Scientist: The target is a CdvA-like coiled-coil domain-containing protein from unclassified Theionarchaea, with this sequence: MPQKLRLLERLELIVPGFKGYKEKELRREQDKALRMRLVKALEGLKYDIVGMEEEHPDDLKKVKNLEALMGKVQKLEDKIEHADYGYAGFFDLIHIDEDKLDEIYSHDLKMFDLIEHVKGEEELEVLKTKIRELEEEWDKREEICMS

The starting design is a 92-residue minibinder: SLFRELLELIYAFLVRMGRLLFGKEDPEELRERYKRVLDKLKERIRERIERLRAEGGDNAAEIAELEEDLRLIDENQDRIIAKALRDAMANQ

Modelled complex:
């Protein structure tokens, strides 16, 4: 059986130098590093949507729908960029259980996985559904951090 | 009415494209992308005119409207591009 990477090690592959949320004094900086990497991934999704609009500028229904999706992605990016206000008490916790840390890391990894699945999608109705899934998953993070 | 709605939507798209790509691409390359979008729109209008002519019948008024739309885009293309770039840079 090959060696199994821990959740934290998997996040480090995505976010260089990521040390996790265990150490209170690093937690704010580490949360921000994670969130900015998600913002970067969402920037890539926005570029993909622009490319789809560019190819079919004469298709009113498609352009209208892609512009609406662009608005949703931009709103989510803004939420992620400024999210630390929603769970500020998390940064003050003296100790966080290893099981709780794994739950947070699992959620953060799932966010990156969902973004990768959206980036490959060219069908509009499937893209709409996948972006909704991404929004809903992000909305869970505050509860996960604070519970 | 439909064509006017499409033009307004395309303009909004050009502005959003510019806001997204400003600082990341050479400004001249961004202008070329705007031009390609407008060129594709004009090409689709030409294709519709050809289809209406091939159908025959009483399509003269619709063809005249499309030819006027095509002319207006051609005459104003540089101004549309320049304005969209200014609007993108004006922080929306």
């Amino acid at each position: 059986m090959p060696q199994k990477l821990r959740l934290l090690e998997r996040l480090e592959l995505i976010v260089p130098g990521f040390k996790g949320y265990k150490e209170k004094e690093l937690r704010r900086e580490q949360d921000k590093a994670l969130r900015m990497r998600l913002v970067k991934a969402l920037e890539g999704l926005k570029y993909d949507i622009v490319g789809m609009e560019e190819e079919h500028p004469d298709d009113l229904k498609k352009v209208k729908n892609l512009e609406a999706l662009m608005g949703k992605v931009q709103k989510l990016e803004d939420k992620i960029e400024h999210a630390d206000y929603g769970y500020a008490g998390f940064f003050d916790l003296i100790h966080i259980d290893e099981d709780k840390l794994d739950e947070i890391y699992s959620h953060d990894l799932k966010m990156f996985d969902l973004i990768e699945h959206v980036k490959g999608e060219e069908e509009l109705e499937v893209l709409k559904t996948k972006i909704r899934e991404l929004e809903e998953e992000w909305d869970k993070r505050e509860e996960i951090c604070m519970s | 009415s439909l064509f006017r709605e499409l033009l307004e939507l395309i303009y909004a798209f050009l502005v959003r494209m510019g806001r997204l790509l400003f600082g990341k691409e050479d400004p001249e390359e961004l202008r070329e992308r705007y031009k390609r979008v407008l060129d594709k729109l004009k090409e689709r209008i030409r294709e519709r005119i050809e289809r209406l002519r091939a159908e025959g019948g009483d399509n003269a008024a619709e063809i005249a409207e499309l030819e006027e739309d095509l002319r207006l885009i051609d005459e104003n293309q540089d101004r549309i591009i320049a304005k969209a770039l200014r609007d993108a840079m004006a922080n929306q």

Where do they meet?

Colleague: The target's site runs from helical residues K46, Y47, V50, E53, E54 and E55, through a loop carrying P57 and D58, to helical residues L60, V63, K64, E67 and M70. The binder's first helix covers much of it, while its second meets the stretch from E54 to D58. All structures here are models, and the binding outcomes are predicted from them rather than measured.

Scientist: What does R16->L do in the binder's first helix?

Colleague: R16 forms a salt bridge with target E67 and rests against M70. With leucine, computed binding goes down sharply, and the model finds no reliable placement for the binder. Leucine is shorter and uncharged, so losing the salt bridge is a likely cause.

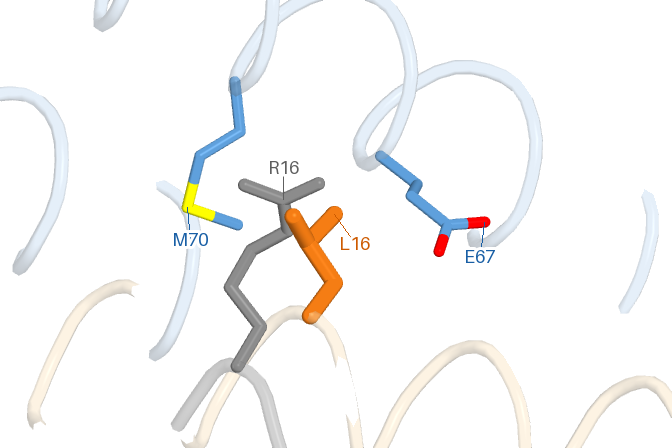
R16->L beside target E67 and M70, with the old side chain gray, the new one orange and target residues blue. Each close-up shows one of several predicted models, with close polar atoms joined by dashes; the text follows the consensus of the predictions, so the two can differ.

Scientist: And L9->I, on the same helix?

Colleague: L9 lies against target L60, V63 and K64. The variant outperforms the starting design in silico and becomes the parent sequence, on which further mutations are made. I9 keeps target L60 and V63, binder I10 gains L60, and binder L20 loses target V50. Isoleucine branches nearer the backbone, which may settle the helix better around L60.

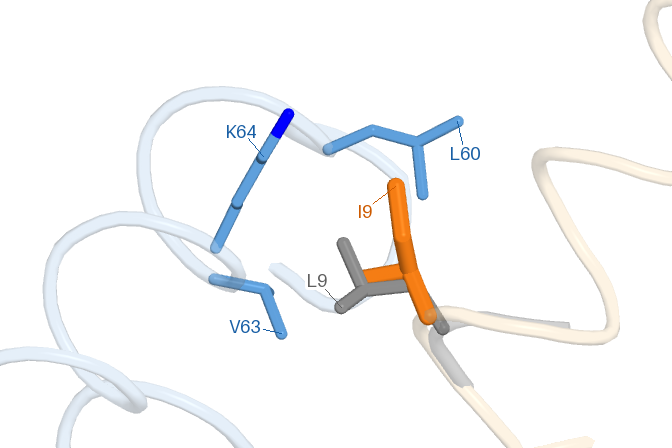
L9->I with target L60, V63 and K64.

Scientist: What about R16->Y?

Colleague: This replaces the arginine that reaches target E67 and M70. The variant is expected to be a far weaker binder than the parent sequence, and its docking is uncertain. Tyrosine offers a broad ring for packing, but that apparently cannot substitute for a flexible, positive side chain.

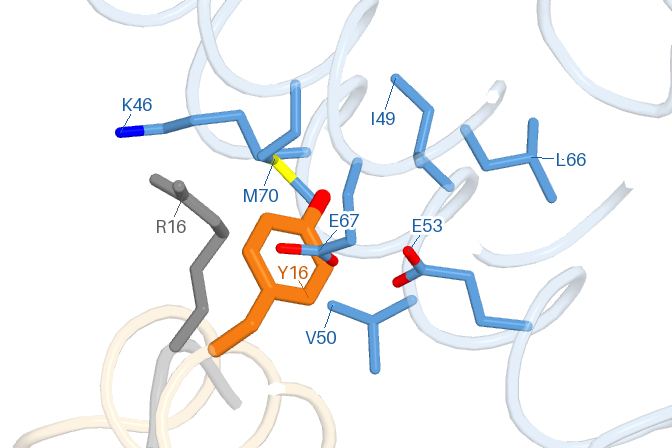
R16->Y laid onto the earlier design's pose, among target residues including E53, E67 and M70.

Scientist: How does F13->R fare?

Colleague: F13, midway along the first helix, touches target V50, E53, E54, V63 and E67. Predicted binding is greatly reduced, with no dependable complex. Arginine might seem suited to those glutamates, but the site probably needs a ring against its valines and the glutamates' carbon stems.

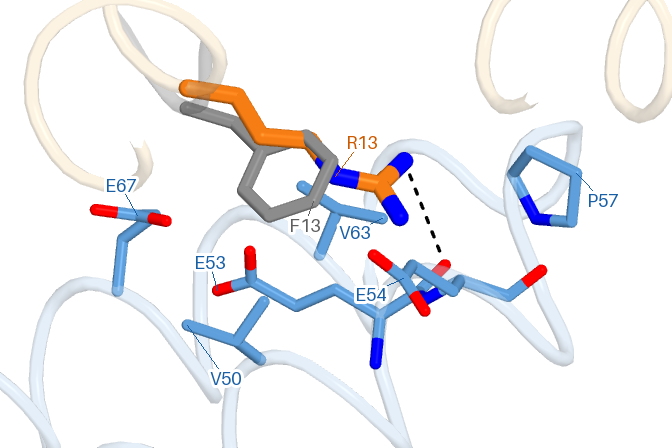
F13->R with target V50, E53, E54, P57, V63 and E67.

Scientist: What does R16->L do with I9 in the binder?

Colleague: R16 still pairs with target E67 and contacts M70 in this parent sequence. The mutation is predicted to be very harmful. No clear binding arrangement emerges, suggesting that the altered packing at binder position 9 does not relieve the need for arginine.

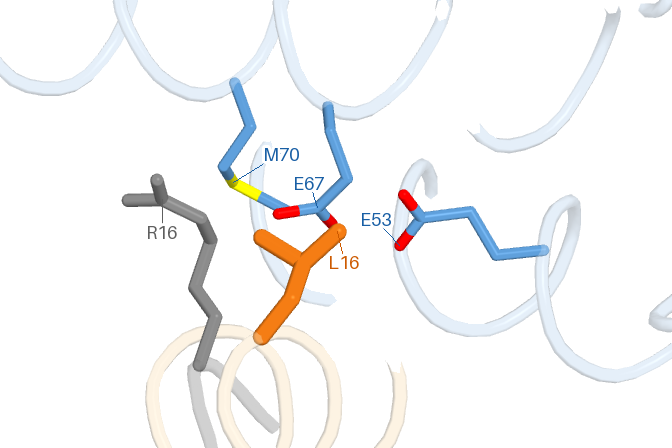
R16->L superimposed on the earlier design's pose, near target E53, E67 and M70.

Scientist: And F13->E?

Colleague: This removes the ring lying between target V50, V63 and the neighboring glutamates. The variant underperforms badly in silico and has no settled position on the target. Glutamate likely adds repulsion to the loss of packing. Since either charge fares poorly here, the large nonpolar ring seems to be what matters.

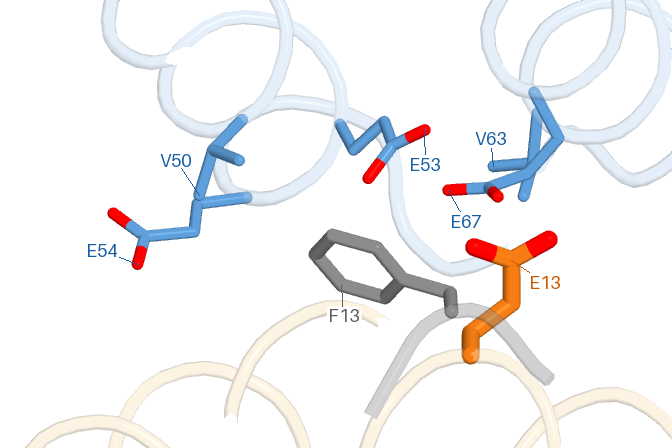
F13->E among target V50, E53, E54, V63 and E67.

Scientist: What happens with M17->N, a helical turn along?

Colleague: M17 leans on target V50 and E54. Computed binding goes up, and this variant becomes the parent sequence. N17 keeps V50 and hydrogen bonds to target E53, so a small amide may suit this acidic patch better. Elsewhere, binder E5 regains a salt bridge with target K64, and binder L6 and V37 pick up target D58 and E54, respectively. Binder I10 loses target L60, and binder F13 loses target E54.

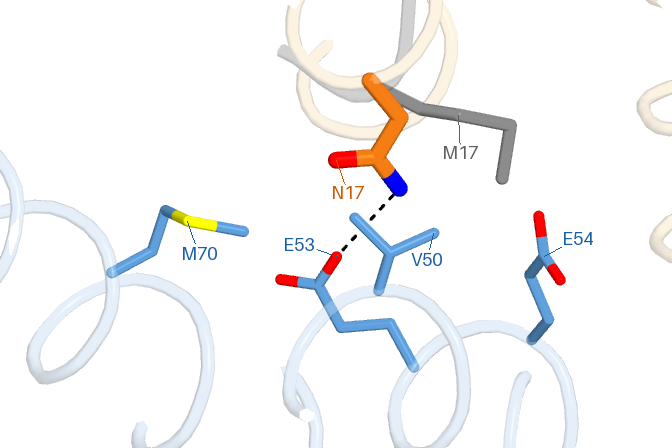
M17->N with target V50, E53, E54 and M70.

Scientist: How about L6->A?

Colleague: L6, early in the first helix, contacts target D58 and L60. Predicted binding is reduced. Alanine reaches only L60, and binder E5 loses its own contact with that leucine. The methyl group probably leaves this end of the interface underfilled.

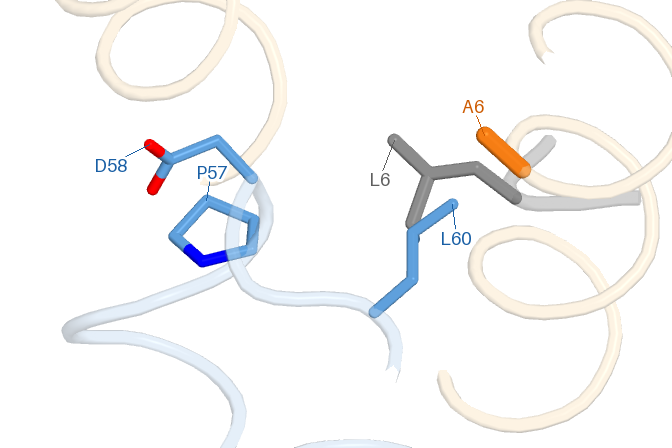
L6->A beside target P57, D58 and L60.

Scientist: What does L14->V do?

Colleague: L14 is in the first helix and has no consistent contact with the target. Computed binding drops steeply, and the binder cannot be placed reliably. The contacts do not explain this. Valine favors helices less than leucine and might disturb the binder's own fold.

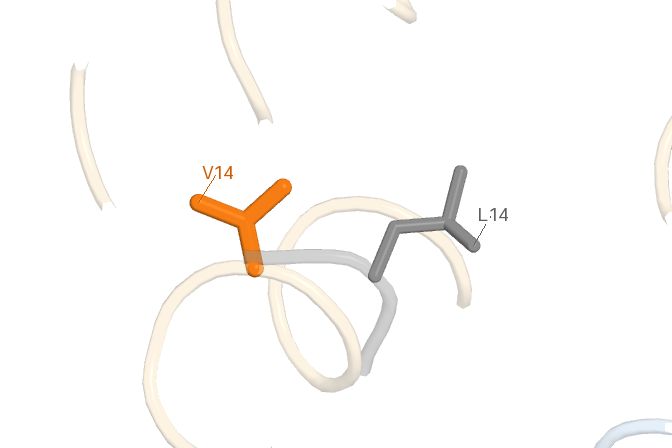
L14->V, with no target residue close enough to be drawn.

Scientist: And E5->L?

Colleague: E5, on the first helix, touches target L60 and forms a salt bridge with K64. This variant is expected to be a weaker binder. L5 still meets L60 but cannot pair with the lysine, a plausible reason for the decline. Binder L6 also loses target D58, and binder I9 loses target V63.

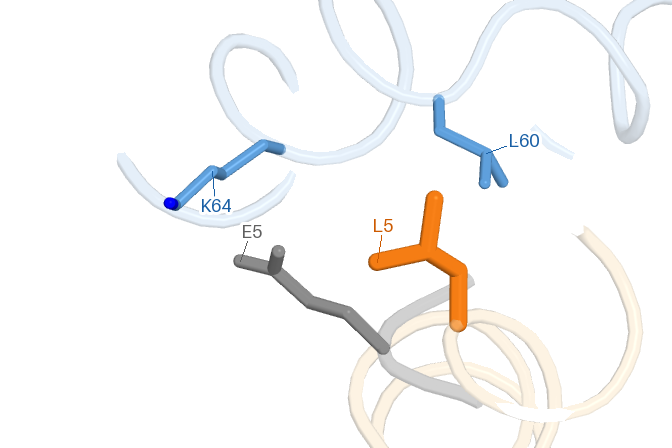
E5->L with target L60 and K64.

Scientist: What comes of I10->W?

Colleague: I10 reaches from the first helix to P57 in the target's loop. The mutation is predicted to be very harmful, leaving no well-defined complex. Tryptophan is also hydrophobic, but may simply be too bulky for the space beside a rigid proline.

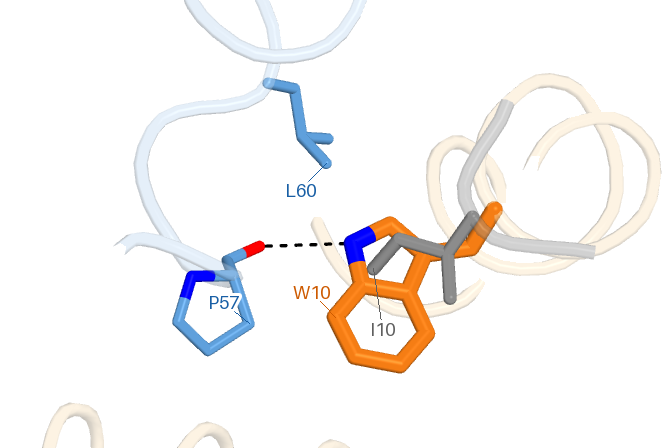
I10->W near target P57 and L60.

Scientist: How does F13->R behave with N17 in the binder?

Colleague: F13 now sits against target E53, V63 and E67. The variant underperforms the parent sequence by a wide margin in silico, and its placement is unresolved. Even with its contacts shifted, the ring appears to supply packing that arginine cannot.

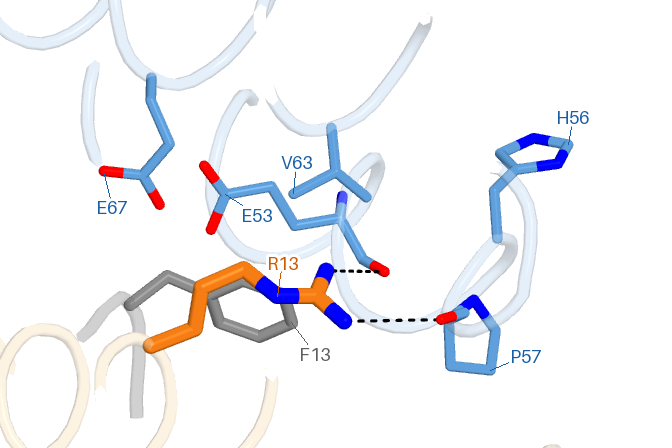
F13->R with target E53, H56, P57, V63 and E67.

Scientist: What about L2->D + I9->R?

Colleague: Both are in the first helix, where L2 only grazes target L60, and I9 at this stage contacts target V63 and K64. Predicted binding is improved, and both mutations enter the parent sequence. D2 rests against L60, while R9 lies along K64, bringing like charges together. Those contacts do not readily explain the gain. Aspartate near the start of a helix can stabilize it, but neither mutation appears alone, so neither can take the credit.

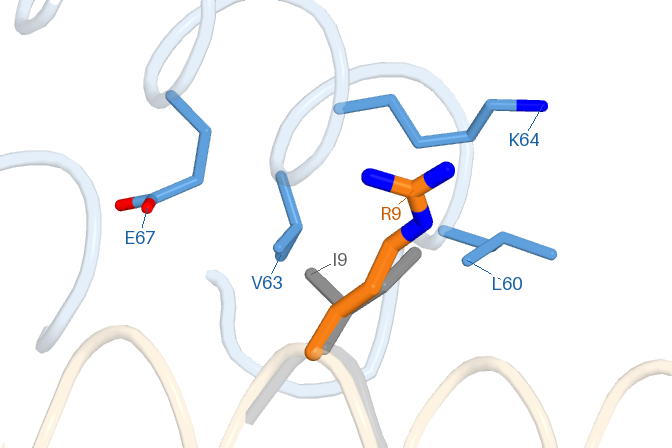
I9->R with target L60, V63, K64 and E67.

Scientist: What does V37->Q do in the second helix?

Colleague: V37 nestles against target E54 and P57. Computed binding falls far below that of the parent sequence, with no trustworthy docking. The longer, polar glutamine probably fits poorly where a compact nonpolar group meets the proline.

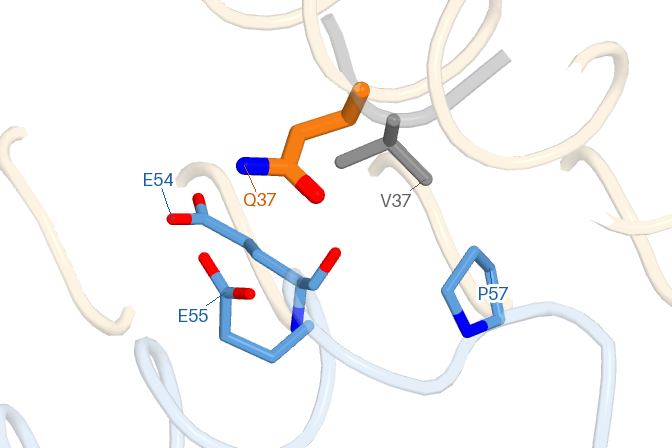
V37->Q laid onto the earlier design's pose, beside target E54, E55 and P57.

Scientist: And L6->A + K24->T?

Colleague: L6 touches target D58 and L60, while K24, in the loop after the binder's first helix, lies against target Y47. The variant is expected to be a much weaker binder, and the model settles on no clear arrangement. Shortening both side chains may loosen both ends of the interface. L6->A alone is unfavorable in an earlier parent sequence, but the share due to K24->T is unknown.

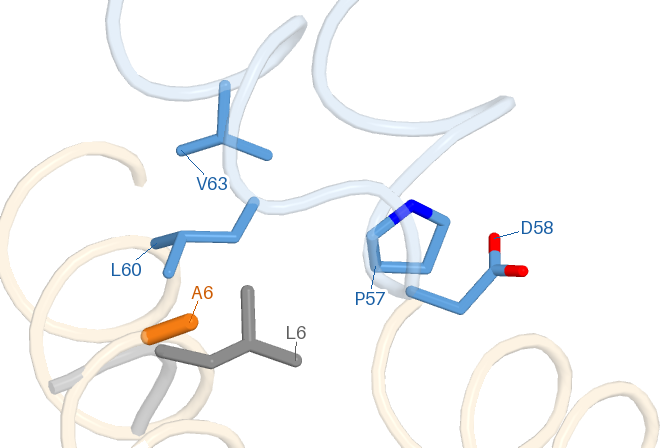
L6->A superimposed on the earlier design's pose, with target P57, D58, L60 and V63.

Scientist: How does R44->V turn out?

Colleague: R44, on the second helix, lies against target D58, forms a salt bridge with it, and hydrogen bonds to the backbone of target E55. Predicted binding is severely reduced, and the binder's position becomes uncertain. Valine can make neither polar interaction, which likely costs the binder its hold on the target's loop.

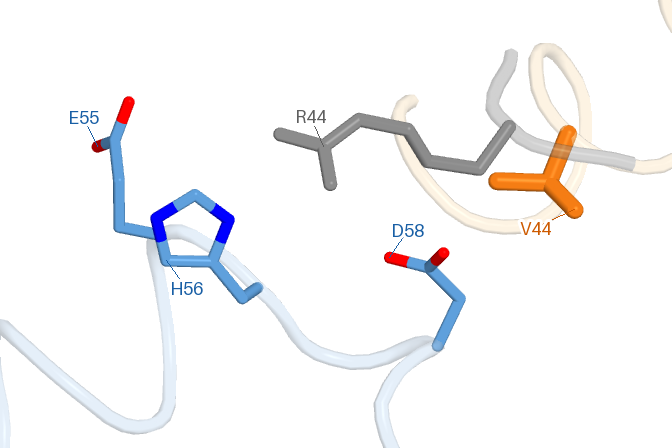
R44->V near target E55, H56 and D58.

Scientist: What happens with L21->W + R44->H?

Colleague: L21, late in the first helix, contacts target Y47, and binder R44 holds target D58 and the E55 backbone. This pair underperforms heavily in silico, giving no convincing complex. Histidine is shorter than arginine and mostly neutral, and tryptophan may crowd Y47, but their effects cannot be separated.

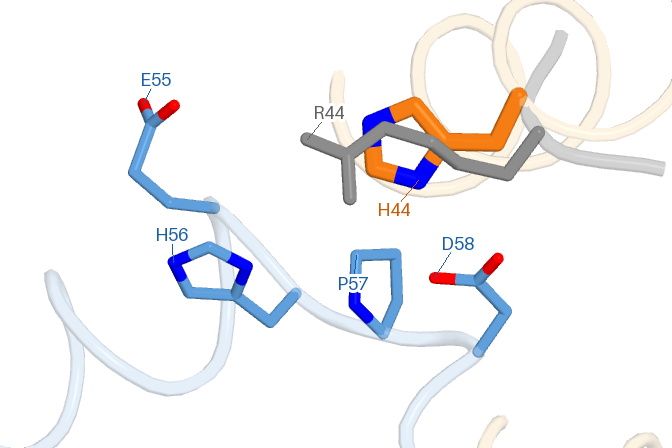
R44->H with target E55, H56, P57 and D58.

Scientist: Which design comes out best overall?

Colleague: The one carrying L2->D + L9->R + M17->N, with position 9 reached by way of isoleucine. Its predicted binding is greatly improved over the start, and its modeled interface is well defined. Its sequence is: SDFRELLERIYAFLVRNGRLLFGKEDPEELRERYKRVLDKLKERIRERIERLRAEGGDNAAEIAELEEDLRLIDENQDRIIAKALRDAMANQ

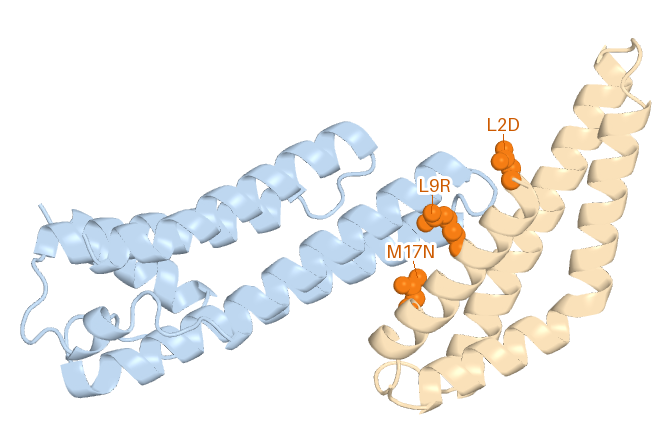
The whole final complex, with the target pale blue, the binder pale orange and side chains that differ from the start as orange spheres.

Scientist: So what does this target want from a binder?

Colleague: The predictions favor nonpolar packing surrounded by partners for the target's acidic residues. On the binder's first helix, that means phenylalanine at 13 against target V63 and nearby glutamates, arginine at 16, which bridges target E53 and E67 in the final model, and a small hydrogen bond donor such as asparagine at 17. Near target L60, they favor leucine at binder position 6 and glutamate at 5 to pair with target K64. Binder D2 and R9 are supported only as a pair.

Around the target's loop, they favor modestly sized nonpolar side chains at binder positions 10 and 37 against P57, and arginine at 44 for D58 and the E55 backbone. Binder R33 and K40 add salt bridges to target E54 and E55, and binder L20, L21 and K24 cover target Y47, though no variant isolates their value.

The predictions argue against a charge at binder position 13, uncharged replacements at 16 or 44, much more bulk at 10, a longer polar side chain at 37, trimming 6, or removing the charge at 5. They also favor keeping binder L14, even though it makes no steady contact with the target.